Engineer: The target is a PemK-like protein from Bifidobacterium bifidum, possibly just one domain of it.

Target sequence: MAAIVIQADDDGGVAVKLTSNPTWHGAGDVQLPEYEHAGLTHLTTARCAQLVRFRRSDLQGFAGRLSRNDAIRVANAVGEVKPEEQVWL

Starting 90-residue minibinder: GLLVSIRKDKDKNGREYIKINVIDTKTMRKIKEIRVYIKNGRIDEETKRRAARKITKDEKEINRIVRAIRAALKSGFSFFPPSFSKSHLQ

The two are predicted to dock like this:
Amino acid sequence: MAAIVIQADDDGGVAVKLTSNPTWHGAGDVQLPEYEHAGLTHLTTARCAQLVRFRRSDLQGFAGRLSRNDAIRVANAVGEVKPEEQVWL
Amino acid sequence: GLLVSIRKDKDKNGREYIKINVIDTKTMRKIKEIRVYIKNGRIDEETKRRAARKITKDEKEINRIVRAIRAALKSGFSFFPPSFSKSHLQ
């Protein structure tokens, strides 16, 4: 599963799910126009209300970093998600 | 840890302020929202430091947040920490 890591420590961290499916515009969804900076091959959406808690053993590799503008988009979207909109996967 | 999102915004009366959203990354919940009003295009340094002290007591983090507030004044957006990685999770 492709994800944007929000924070990680020695034990694990929290990430938000990525999707390339363009048919849903749910709460916390933000498109990443500069997706190629992160090594993505398609226009991708960060689903900032769909949260993943992971352990370090769940990481299967680093694949890139978001551009500054896409990181700002994610940070702002995360900040605007309401508690009732959050889903832990 | 903390994710700090900082942007320029306006209140209902059209007054500009810096909006600081503080998210606890263990819960992914917003734990604090701080408004710092902009006067004559500026915010004095002590006001920036007081805002940062509401977020953290770590002097290194305070300095980083003050720099992020300056960046948001200049370009409209900033955040701390400064980047996110893309990874693959099993």

Where is the site?

Analyst: It spans the target's N-terminal strand, the strand from Q60 to R65, and the helix from R68 to E80. All structures and binding effects here are computed estimates, untested by experiment.

Engineer: Each design applies swaps to the binder that is the running best. Does G1A increase predicted binding, decrease it, or leave it unchanged?

Analyst: It decreases. The binder's terminal glycine has no stable contact, while alanine rests against target Q7. That added contact doesn't explain the decline.

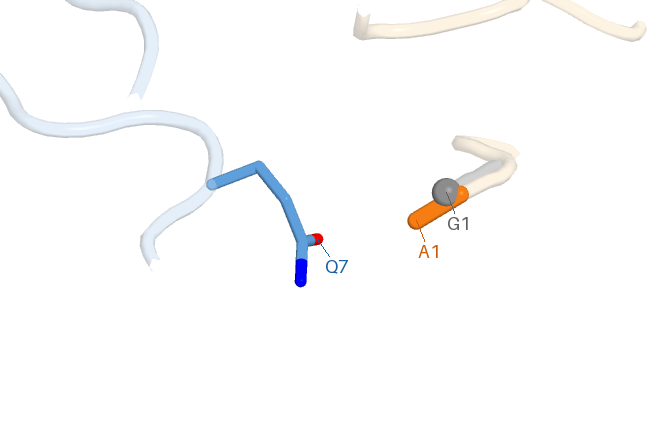
G1A near target Q7, with the old side chain gray, the new one orange and target residues blue. In every panel, a dashed line is a polar contact in that particular model; the discussion ignores those that don't recur across predictions.

Engineer: How should R7Y with S85V rank against the running best?

Analyst: Far below, in the predictions. Binder R7 forms a salt bridge with target E80, and binder S85 pairs its backbone with target V5. The variant cannot be placed reliably. Losing the charge may matter, but either swap could be responsible.

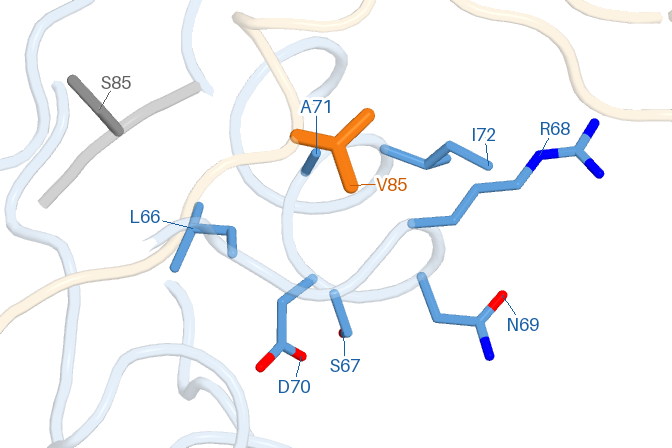
S85V laid onto the earlier design's pose, with target residues L66 to I72.

Engineer: If the running best acquires M28R, F84V and H88L, which way would predicted binding move?

Analyst: Sharply downward, with no dependable pose. Binder M28 lies against target I6, V14, L51 and W88, binder F84 fills a nonpolar pocket, and binder H88 pairs with target Q60 and G61. Burying a charge or underfilling the pocket could hurt, though neither is isolated.

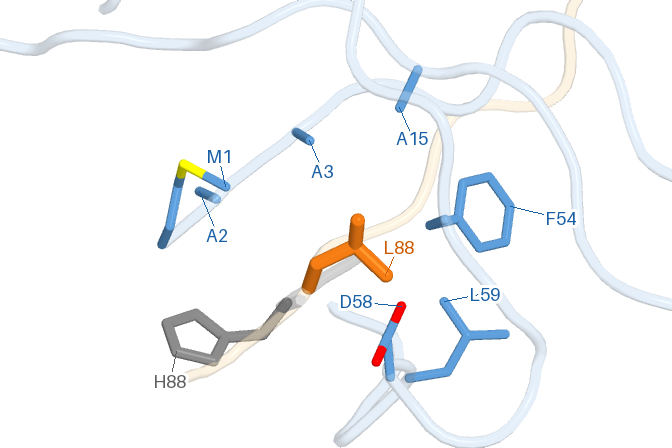
H88L with target M1, A2, A3, F54 and L59.

Engineer: Up, down or flat after K86V?

Analyst: Predicted binding is far up, and this becomes the running best. Valine keeps lysine's backbone hydrogen bonds to target A63 and G64, giving up target I4 and A38 while reaching L66. A compact, strand-favoring side chain probably suits this greasy spot better than a charged one.

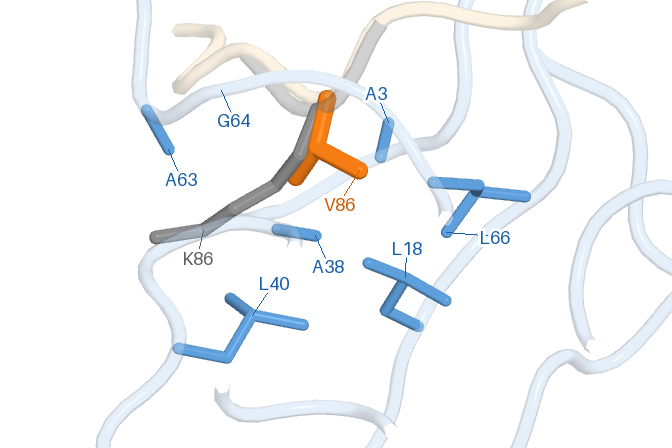
K86V among target L18, A38, L40, A63 and L66.

Engineer: Is the design with K19A, S85W and V86I better, worse or the same?

Analyst: Much worse, by prediction. Tryptophan adds contacts with target A8 and R65, and isoleucine reaches target L18, but binder K19's salt bridge to target E80 disappears. That loss may outweigh the extra packing, or the larger side chains may fit poorly.

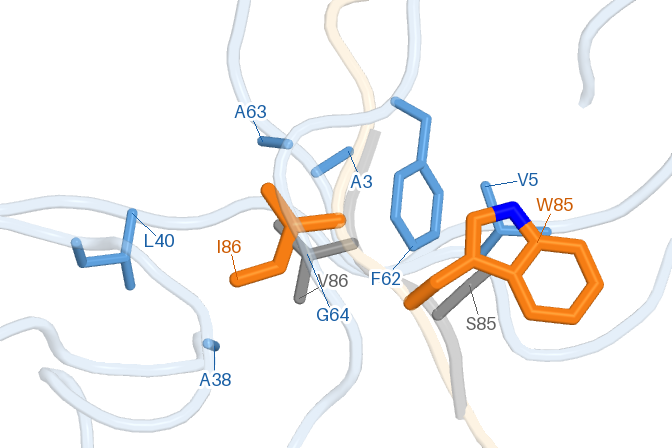
V86I and S85W with target V5, L40, F62 and A63.

Engineer: How would you classify the effect of S5D, K19A and R29M?

Analyst: A large predicted decrease. None of the new residues holds a contact. The binder loses R29's contact with target P83, and the salt bridges from K19 and R7 to target E80. Removing positive charge while adding negative charge plausibly disfavors this acidic neighbor.

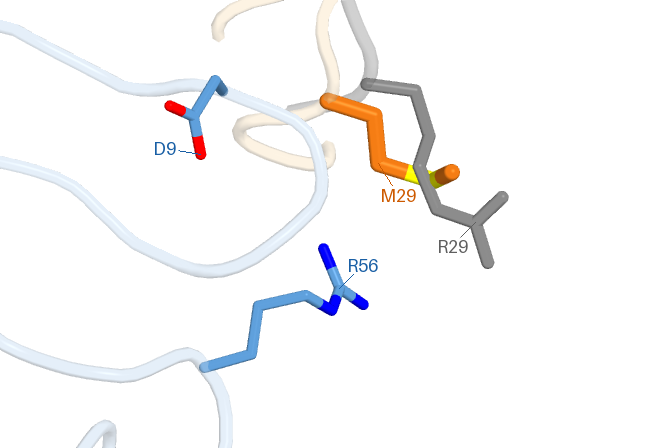
R29M, with the old binder laid onto the new pose, and target D9 and R56.

Engineer: Where does F77W with L89A rank?

Analyst: Its predicted rank is below the running best. At binder 77, tryptophan retains target I72 but loses A75 and N76. At binder 89, alanine keeps the backbone pairing, but its packing shrinks from target M1, A3, F54 and L59 to L59 alone. Either loss could count.

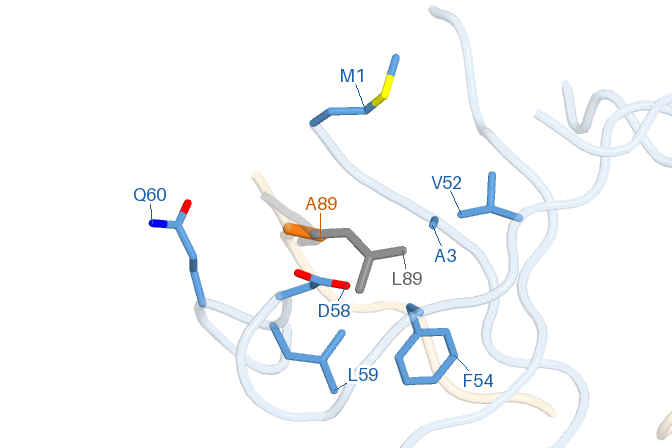
L89A with target M1, A3, F54 and L59.

Engineer: Suppose it takes S5I, F84L and S87F. Which direction then?

Analyst: Upward, as modeled, so these swaps carry forward. Binder F87 keeps serine's backbone pairing with target A3 and adds packing against target V5, L59 and F62. Binder L84 retains the pocket apart from target A75, while binder I5 only grazes the helix. The new aromatic packing is a plausible cause, but the credit can't be divided.

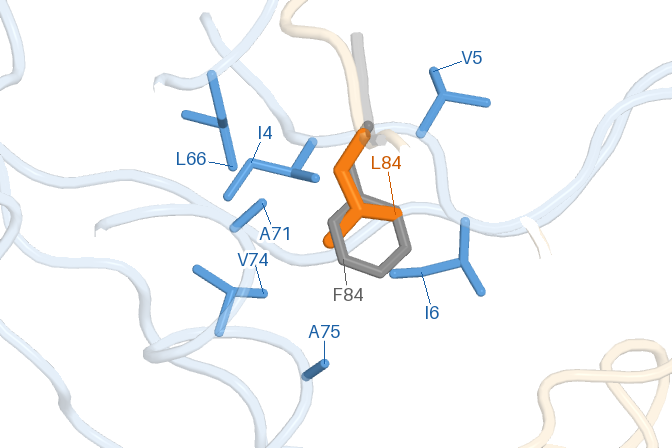
F84L among target I4, I6, L66, A71, V74 and A75.

Engineer: L89M: up, down or flat?

Analyst: Roughly flat in the prediction, so leucine stays. Methionine keeps the backbone bond to target M1, though not the packing there, and still meets target A3, F54 and L59. Similar size and greasiness seem to make it an adequate substitute.

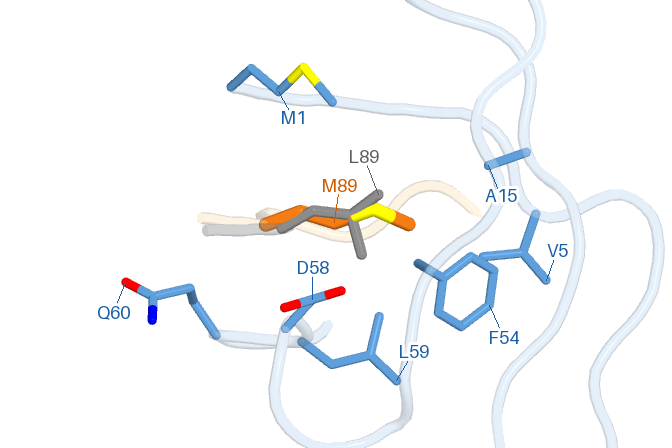
L89M with target M1, F54 and L59.

Engineer: Is R7K with R29T better, worse or the same?

Analyst: Predicted to be better, and it becomes the running best. Lysine preserves arginine's hydrogen bond to target N76 and salt bridge to E80. Threonine gives up contacts with target P83 and Q86, so the contacts don't account for the gain.

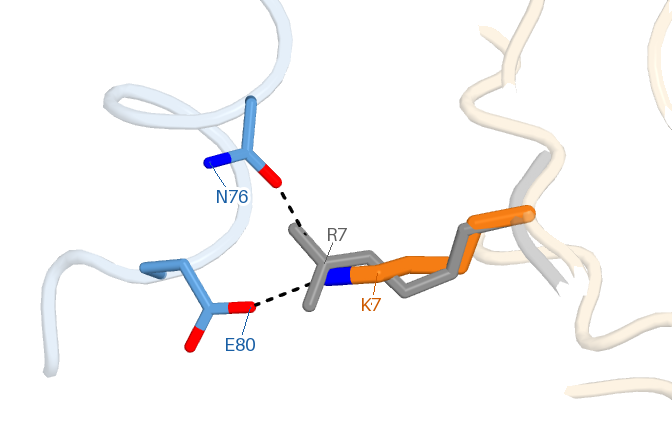
R7K with target N76 and E80.

Engineer: Does F79K increase binding, decrease it, or leave it unchanged?

Analyst: Predicted binding decreases greatly. Binder F79 covers A71, I72 and A75 on the target helix, whereas lysine reaches only A71. A flexible, charged chain probably can't replace a ring on that nonpolar face.

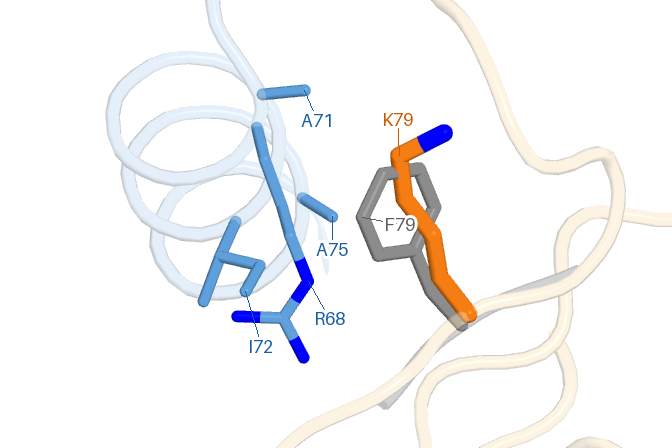
F79K with target R68, A71, I72 and A75.

Engineer: How does the design with L3I, I5Q and F77L rank?

Analyst: Far below the running best, in the modeling. Isoleucine settles against target I6, and glutamine hydrogen-bonds to target N76 and E80. However, binder K7 loses its bond to N76, and leucine at 77 misses target A75. The new polar bonds may merely compete with an existing one, though no swap is isolated.

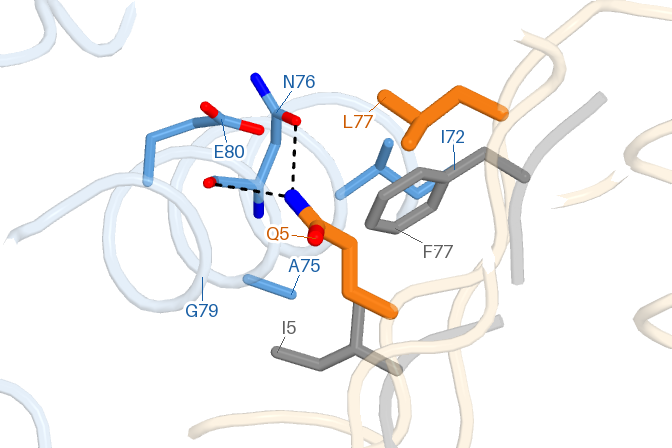
F77L and I5Q with target I72, A75, N76 and E80.

Engineer: If it acquires L3Y and F79M, which way does binding go?

Analyst: Downward, the predictions suggest. Tyrosine packs against target I6 and V78, which leucine only brushes, but methionine loses target I72 and A75. Binder K7 also lets go of target N76. With lysine's result, this hints that position 79 needs the right shape as well as nonpolar character.

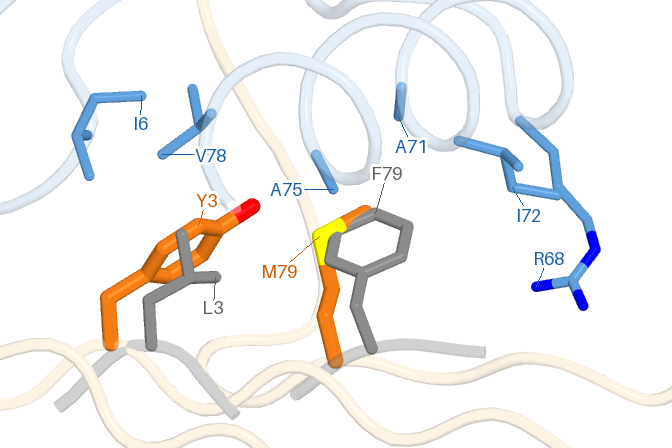
F79M and L3Y with target I6, A71, I72, A75 and V78.

Engineer: Up, down or flat with K7P, F79Y and L84I?

Analyst: Predicted binding is far down. Proline loses the bonds to target N76 and E80, tyrosine has no lasting hold on the helix, and isoleucine keeps only target L66 from the pocket, without the backbone bond. Several anchors weaken together, so blame can't be assigned.

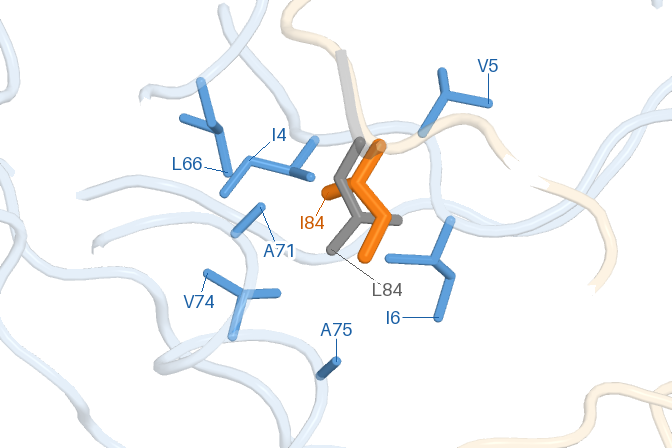
L84I with target I4, I6, L66, A71 and V74.

Engineer: Is V86M with L89I better, worse or the same?

Analyst: Worse, by prediction. Methionine extends the packing to target L40 and G64, while isoleucine loses packing with target M1 and A3 and picks up D58. Crowding at binder 86 or a poorer shape at 89 could each explain it.

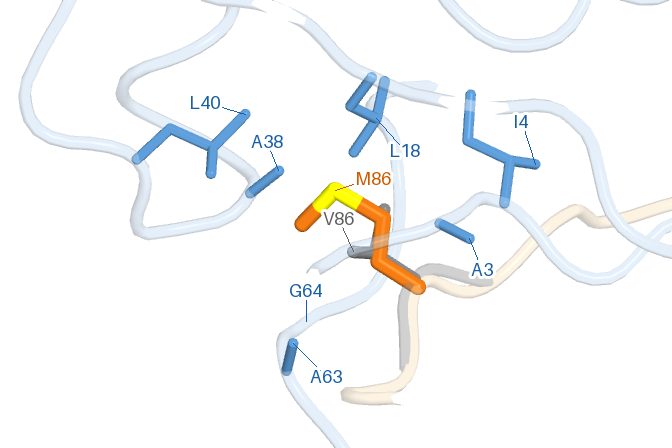
V86M with target L18, A38, L40, A63 and G64.

Engineer: How would you classify F79R?

Analyst: As a large predicted decrease. Arginine loses target A71 and I72 and merely skims A75. As with lysine, a charge seems ill-suited to this face, and nearby target R68 may repel it.

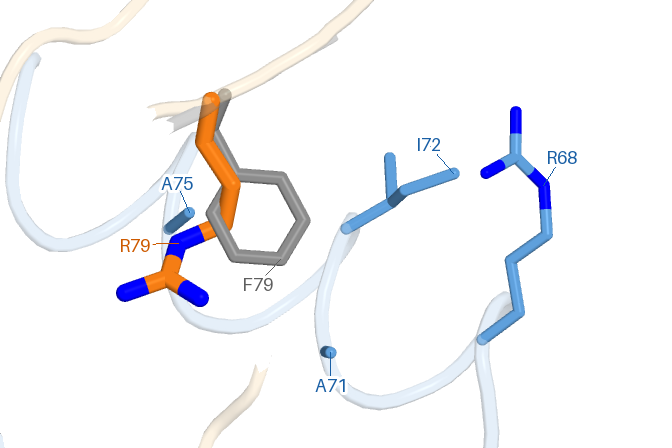
F79R with target R68, A71, I72 and A75.

Engineer: Which design is best overall?

Analyst: The one carrying S5I, R7K, R29T, F84L, K86V and S87F. It is predicted to bind far better than the start, with a confidently modeled interface.

Final sequence: GLLVIIKKDKDKNGREYIKINVIDTKTMTKIKEIRVYIKNGRIDEETKRRAARKITKDEKEINRIVRAIRAALKSGFSFFPPSLSVFHLQ

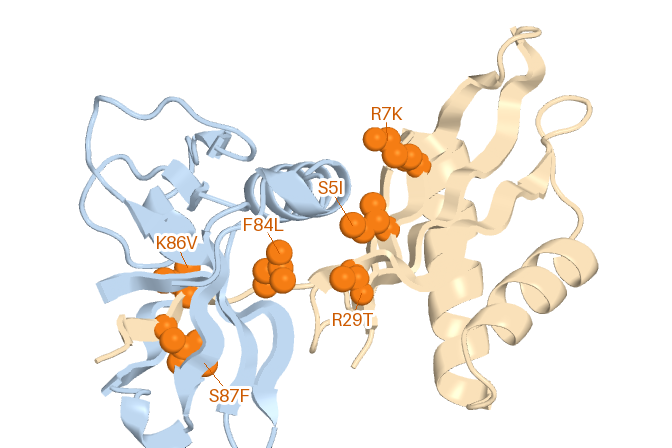
The final complex, with the target pale blue, the binder pale orange and side chains that differ from the start as orange spheres.

Engineer: So what does this target want from a binder?

Analyst: The predictions favor a strand at binder positions 85 to 89, pairing its backbone with both the target's N-terminal strand and the one from Q60 to G64. Along it, they favor compact valine at 86, the clearest single gain, and leucine or methionine at 89. Phenylalanine at 87 appears in the best design too, as does serine at 85.

Beyond the strand, they favor leucine or phenylalanine at binder 84 for the pocket around target I4, I6 and V74, and phenylalanines at binder 77 and 79 against the helix. Binder M28 covers the patch around target L51 and W88, and a positive side chain at binder 7 meets target E80.

They argue most clearly against a positive charge at binder 79 or lysine at 86. With less certainty, since the swaps come in groups, they disfavor removing binder K19, β-branched residues at 84, and alanine or isoleucine at 89. Extra contacts alone are no guarantee of better predicted binding.